Q: What is the target, and where does the binder sit?

A: The target is the mycobacterial lipoprotein LppJ, possibly just one domain of it. A 73-residue minibinder lies across its strands, neighbouring loops and part of a helix, mainly using binder helix 3. All structures and binding effects here are computed predictions rather than measurements.

Q: Here is the target sequence: MTPDQSKAQVISAARDVVTTLALKGASANFSRDSCNDQGEAPFRGRVVIAYDHAPTLEASQAEVQQMIAMLKQHGWGAPGDFRTHAPAVSKQGVTAVFDVYSPVQNSGGSISLYGECRDVTTKQNTVPEQVPADQLS

And the starting binder: SLARRRRLSPREIRRLVRTVREFFSGKERRRILRKLFRMAREQAESRDPAARHELKKGVYYFVAQEVERARRR

Predicted structure:
């Protein structure tokens, strides 16, 4: 998988998520992350989507469950071998992990997309870069 | 490195344990702490930094959920 194919994989999945869920206020960033602790190949694409989330932990939990149900109706399935305790779905090698909003931690309200570990050309982790809004619609 | 920020540090574990001790006692505390340490070990043993990062977030989420449930009782 080329670096461009790796990026396209996760950007296409991000567009699918944003459009299928009709996410409000959606923005996303892209990075390339090593699949190992040495910071070496192989690499995967990563996209983090921020959106206008529900304002409490309980409401955000309910919102996330509704989002997962909708994605499952549109071709997303059970997560593969990507281990997580958070709600997650996968499609075509991309795993979407839902980070429920926590007011106490002032964190979450995002969806992290992880591509396949098949980019053998990228040499180092990259700084997150904004995904142009027209690529999410 | 960014990969190192995705691990639970000893300081973070101590803070999570302190939070659990603040909100729970007795058998309930012990059960919650056992699960906390099991999740932390799973996180530390993961060989994929992205999966490890997600497992770390899961530990924080687990503690937050338990605390929220205790506050509602």
């Amino acid at each position: 998988m080329t670096p461009d194919q790796s990026k396209a994989q996760v950007i296409s999945a991000a567009r699918d998520v944003v459009t299928t869920l009709a996410l409000k206020g959606a923005s996303a960033n892209f990075s390339r992350d090593s699949c190992n602790d040495q910071g070496e190949a192989p690499f995967r694409g990563r996209v983090v989507i921020a959106y206008d989330h529900a304002p409490t932990l309980e409401a955000s939990q309910a919102e996330v469950q509704q989002m997962i149900a909708m994605l499952k109706q549109h071709g997303w399935g059970a997560p593969g071998d990507f281990r997580t305790h958070a709600p997650a779905v996968s499609k075509q090698g991309v795993t979407a992990v839902f980070d429920v909003y926590s007011p106490v931690q002032n964190s979450g309200g995002s969806i992290s997309l992880y591509g396949e570990c098949r980019d053998v050309t990228t040499k180092q982790n990259t700084v997150p870069e904004q995904v142009p809004a027209d690529q999410l619609s | 490195s960014l990969a190192r920020r995705r691990r639970l540090s000893p300081r973070e574990i101590r803070r999570l344990v302190r939070t659990v001790r603040e909100f729970f006692s007795g058998k309930e505390r012990r059960r919650i702490l056992r699960k906390l340490f099991r999740m932390a070990r799973e996180q530390a043993e993961s060989r994929d930094p992205a999966a490890r990062h997600e497992l770390k977030k899961g530990v924080y989420y687990f503690v937050a959920q338990e605390v929220e449930r205790a506050r509602r009782r």

What does the binder edit pair E54->R + Y61->R do?

A: This candidate ranks worse than the start. The pose changes: in helix 3, R54 trades packing against target F82, V97 and Y114 for a salt bridge to target D37. R61 loses the tyrosine's hydrogen bond to target Q61 and only grazes target R46 and Y114.

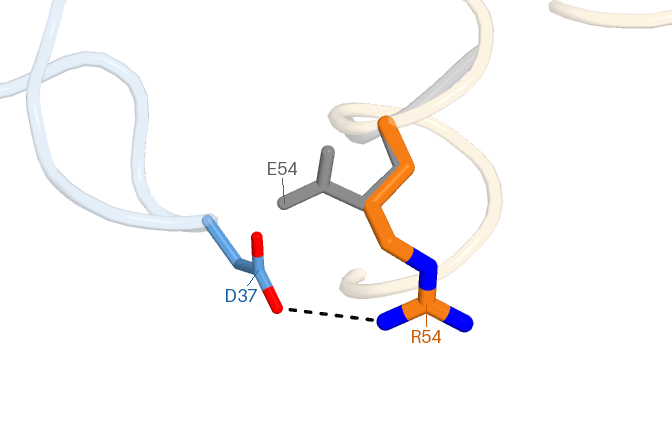
E54->R near target D37, with the old binder laid onto the new pose, the old side chain gray, the new orange and target residues blue. Only one of the repeated predictions is pictured each time, with dashes for its possible hydrogen bonds; the text goes by what most predictions agree on, which may be fewer bonds.

Q: What about E54->L + K57->G?

A: Predicted affinity is far lower. No reliable pose emerges. Leucine cannot keep E54's hydrogen bond to target Y114, nor glycine K57's salt bridge to target D99, and glycine may also loosen helix 3.

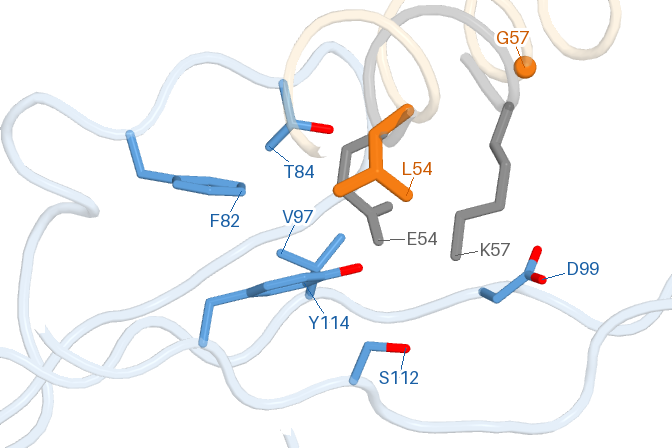
E54->L + K57->G with target F82, V97, D99 and Y114.

Q: And P49->S + L55->Y?

A: It underperforms heavily in silico, with no dependable placement. In the starting binder, P49 opens helix 3 against target C35, N36 and D37, while L55 rests on target R83, T84 and H85. Either polar serine or bulky tyrosine could spoil the fit.

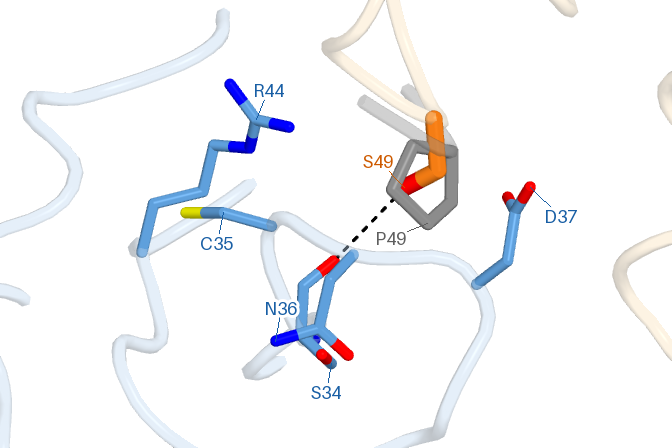
P49->S beside target C35, N36 and D37.

Q: How does R6->Y + V67->I fare?

A: It ranks about level, so the start stays. The binder's loop loses R6's salt bridge to target D33 but also its proximity to positive target R46, which may compensate. Binder position 67 makes no lasting contact either way.

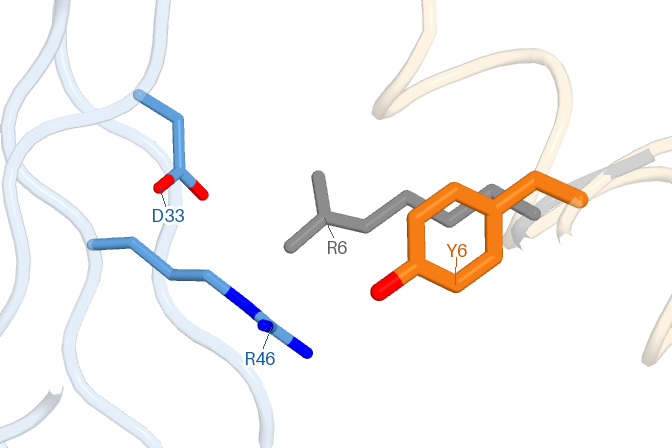
R6->Y with target D33 and R46.

Q: What happens with E54->K + E68->R?

A: The candidate ranks far worse, and its pose is uncertain. Arginine might relieve repulsion between binder E68 and target E58, but lysine reverses the charge facing target Y114. The two effects cannot be separated here.

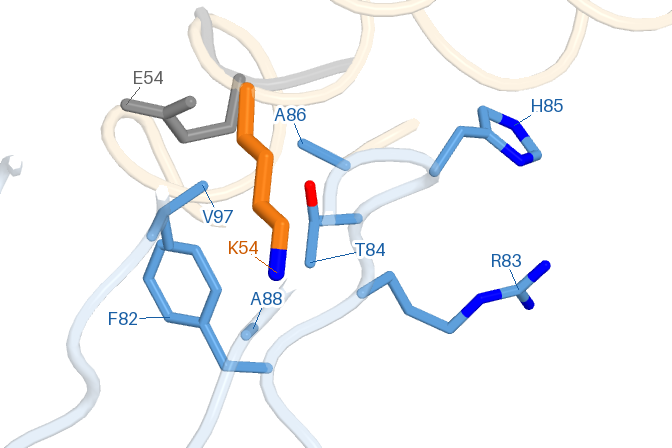
E54->K laid onto the earlier pose, near target F82, T84 and V97.

Q: And E54->R alone?

A: Predicted affinity drops sharply, and no convincing pose remains. This isolates binder E54: a long, positive side chain apparently cannot replace its packing and its hydrogen bond to target Y114.

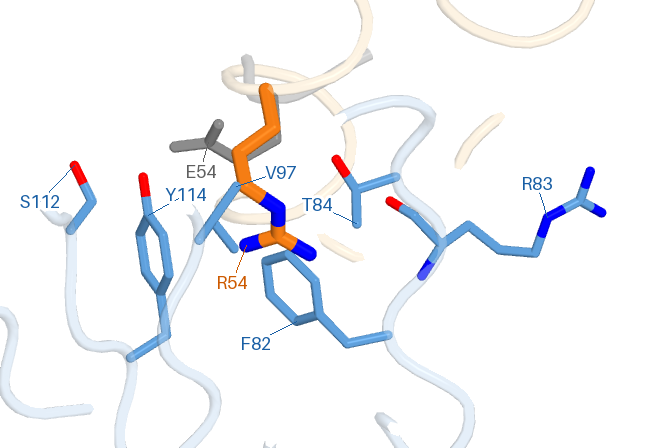
E54->R laid onto the earlier pose, near target F82, V97 and Y114.

Q: What does Y61->A do?

A: It ranks far better and becomes the best design so far. Tyrosine's contacts with target Q61 and V100 disappear, and alanine merely brushes target Q105, yet binder A64 now packs against target V104 and Q105. Removing the ring probably lets helix 3 settle against that loop.

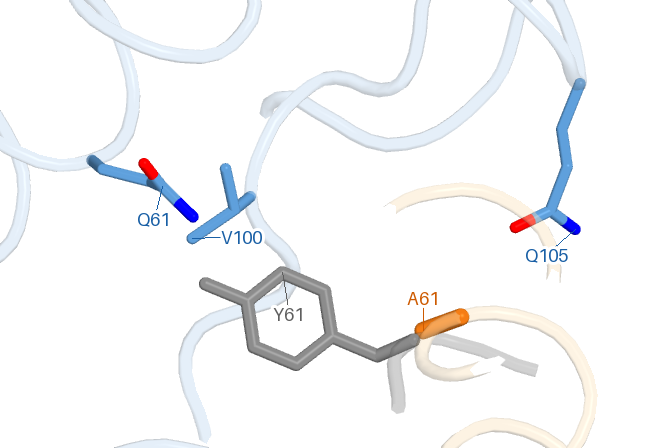
Y61->A with target Q61, V100 and Q105.

Q: From there, what about Y60->R + A61->I?

A: Predicted affinity hardly moves, and neither edit is kept. Both new side chains touch the target only lightly. Binder S1 and R4 gain contacts with target N125 and D33 respectively, while binder R7, L55 and A64 lose contacts, perhaps an even trade.

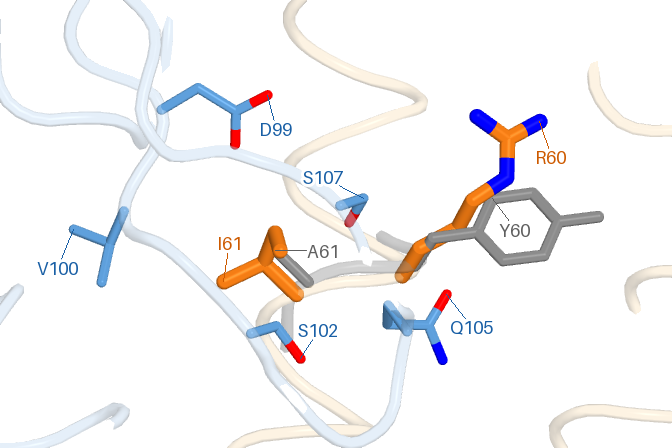
Y60->R + A61->I with target D99, V100, S102 and Q105.

Q: How about D48->T?

A: It underperforms by a wide margin in silico, leaving no trustworthy pose. D48, in the binder loop before helix 3, forms a salt bridge with target R44. Neutral threonine cannot, which suggests that this pairing is an anchor.

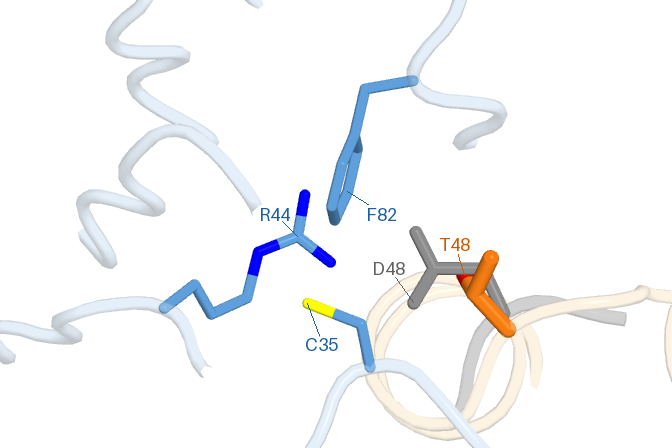
D48->T laid onto the earlier pose, with target C35, R44 and F82.

Q: And R69->K?

A: The ranking is essentially unchanged, so R69 stays. It only skims target Q61 from helix 3, and lysine keeps the charge without a steady contact, so little seems at stake.

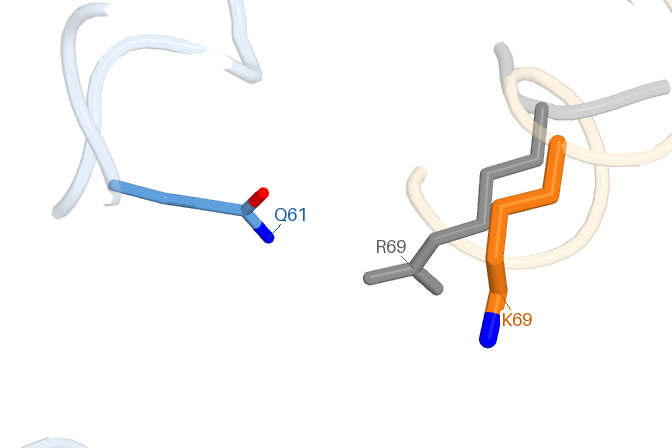
R69->K near target Q61.

Q: What comes of S46->A + R71->L?

A: This candidate outperforms the best design so far in silico, and both edits carry forward. Their own contacts do not explain why: loop position 46 still has no stable partner, and position 71 still grazes target V104. Elsewhere, binder E68 gains a hydrogen bond to target S102 and packing with target S102 and P103, while binder E42 loses its salt bridge to target R83.

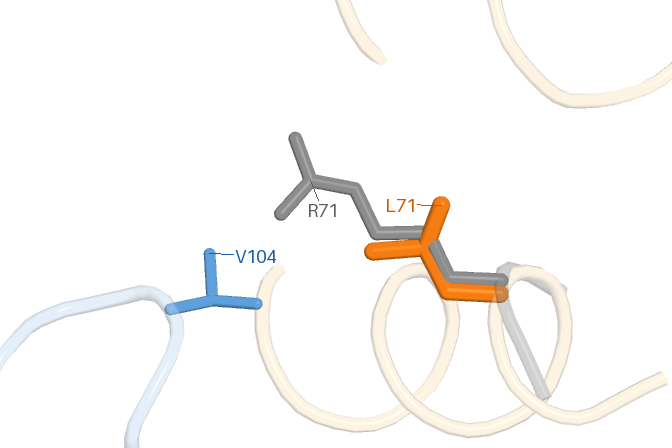
R71->L beside target V104.

Q: What about P49->L + Y60->Q?

A: Predicted affinity is much lower, with the pose unresolved. Binder P49 fits against target C35 and N36, whereas binder Y60 scarcely reaches target Q105. Losing the compact proline is the likelier cause, though it is not isolated.

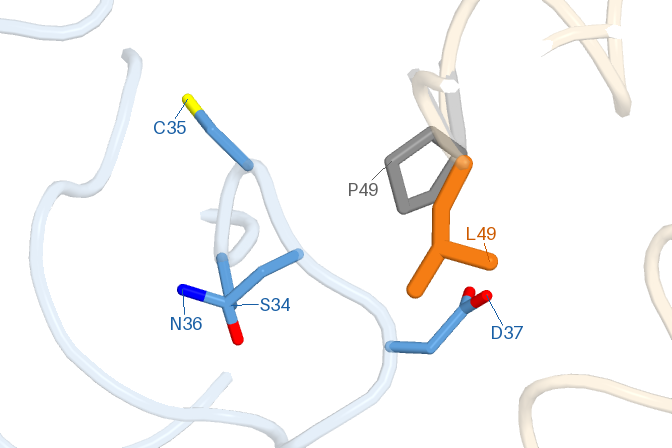
P49->L laid onto the earlier pose, with target C35, N36 and D37.

Q: And M39->Q + E54->Q?

A: It ranks far worse and has no reliable pose. Glutamine keeps roughly the shape of binder E54 but removes its charge, hinting that charge matters. However, M39 in binder helix 2 rests against target H85, and disturbing that could contribute.

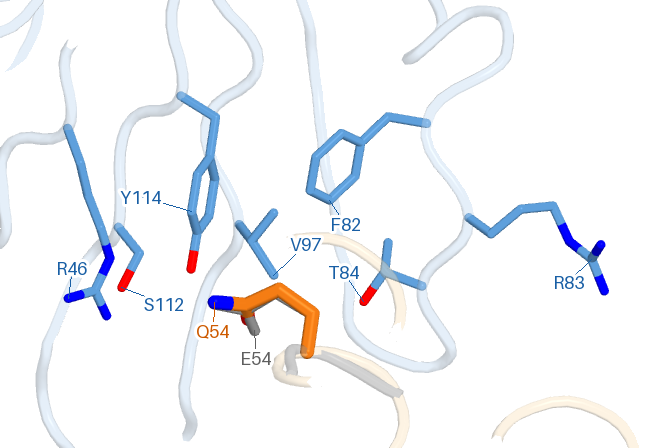
E54->Q laid onto the earlier pose, near target F82, V97 and Y114.

Q: How does A51->Q + L55->D do?

A: It falls far behind in predicted affinity, without a clear placement. Binder A51 lies against target F82 and R83, and binder L55 against target R83, T84 and H85. A short, charged aspartate plausibly cannot supply leucine's packing, although glutamine may share the blame.

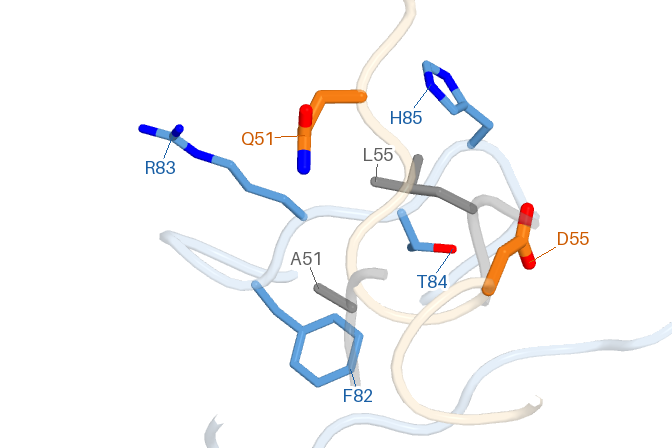
A51->Q + L55->D with target F82, R83, T84 and H85.

Q: What about E68->W?

A: It ranks about the same and is not kept. Tryptophan retains packing with target L57, P103 and V104, but exchanges hydrogen bonds to target S102 and the V104 backbone for one to target E58. Binder R72 stops packing against target E58, so gains and losses may cancel.

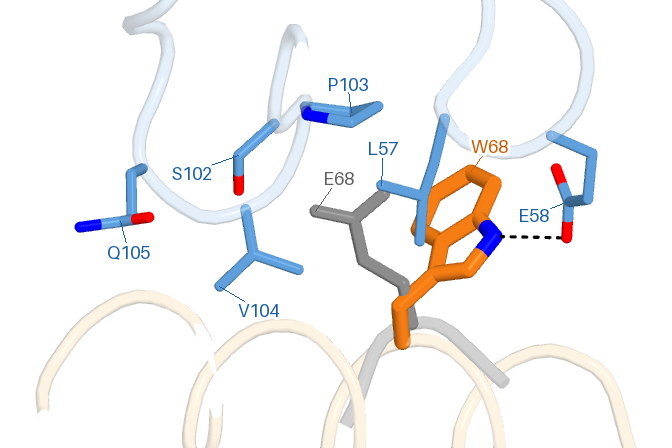
E68->W among target L57, E58, P103 and V104.

Q: And R5->Y + Y60->R?

A: Predicted affinity is higher, making this the best design so far. Where binder R5 has no steady contact, tyrosine packs against target D33 and hydrogen-bonds to it. Its loop neighbour R4 gains a salt bridge to target D33 and packs against target R46 despite their like charges, while binder E68 loses some packing. Binder R60, like the tyrosine it replaces, only brushes target Q105, so Y5 seems the likelier contributor, though it never appears alone.

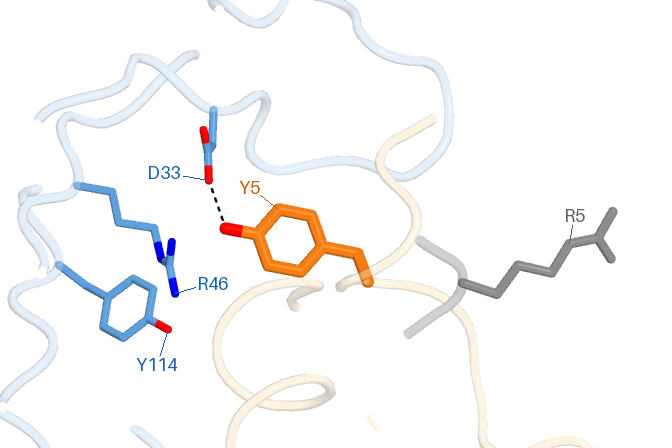
R5->Y with target D33, R46 and Y114, the old binder laid onto the new pose.

Q: What does A61->S do?

A: It performs comparably in silico, and alanine stays. Serine turns a light touch on target Q105 into a hydrogen bond, which may merely replace bonds to water.

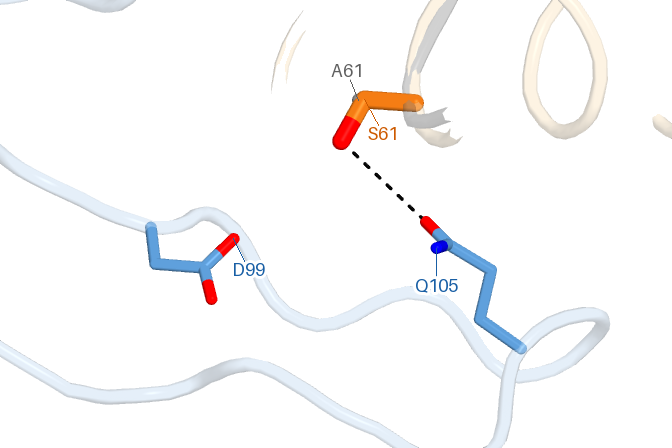
A61->S near target D99 and Q105.

Q: How about A51->E + E68->L?

A: The ranking holds steady, and neither edit is kept. Binder E51 retains contact with target F82 and adds packing and a backbone hydrogen bond with target R83. Binder L68 keeps target L57 and V104 and adds target P103. Both positions appear to allow some variety.

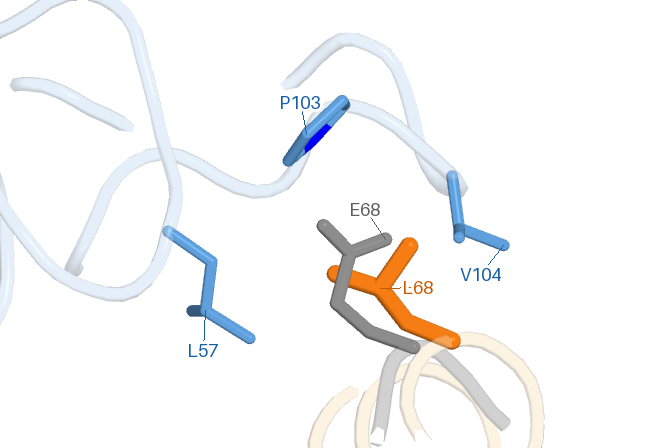
E68->L with target L57, P103 and V104.

Q: And E54->D?

A: It ranks far worse. Aspartate still touches target F82, but loses target V97 and Y114 and hydrogen-bonds to target T84 instead. Binder R4, Y5 and A64 also lose packing. Since the charge is unchanged, glutamate's extra reach appears crucial.

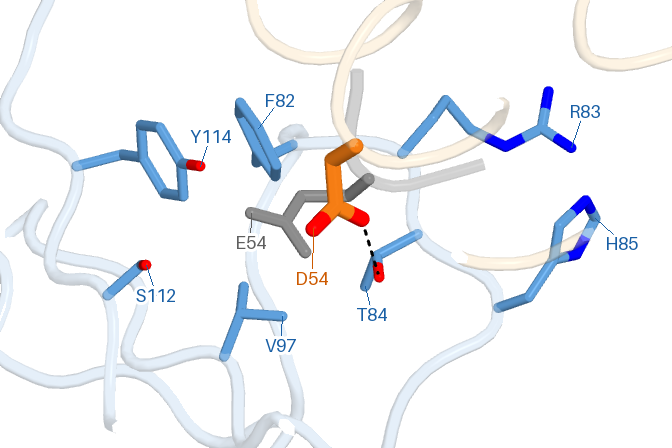
E54->D with target F82, T84, V97 and Y114.

Q: Which design is best overall?

A: The one carrying R5->Y + S46->A + Y60->R + Y61->A + R71->L. It ranks far better than the start, and its interface is predicted with confidence.

Its sequence is: SLARYRRLSPREIRRLVRTVREFFSGKERRRILRKLFRMAREQAEARDPAARHELKKGVRAFVAQEVERALRR

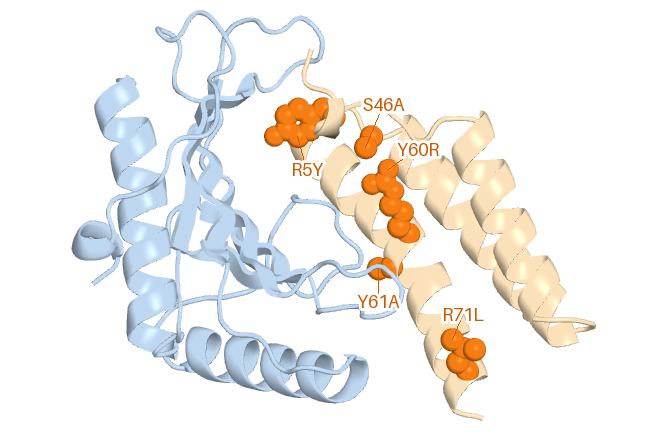
The whole final complex, with the target pale blue, the binder pale orange and side chains that differ from the start as orange spheres.

Q: So what does this target want from a binder?

A: The predictions favor glutamate at binder position 54, reaching target F82, V97 and Y114, and aspartate at binder 48, pairing with target R44. Single edits support both. Paired edits suggest keeping binder P49 against target C35 and N36, and binder L55 against target R83 and T84. They also point tentatively to binder Y5 at target D33, binder K57 at target D99 and binder M39 at target H85.

At binder 61, alanine is favored over tyrosine, with serine and apparently isoleucine doing about as well as alanine. Binder 68 accepts acidic or hydrophobic side chains that pack against target L57 and V104. The predictions argue against shortening binder E54 or reversing its charge, giving up the acid at binder 48, and placing a bulky ring at binder 61.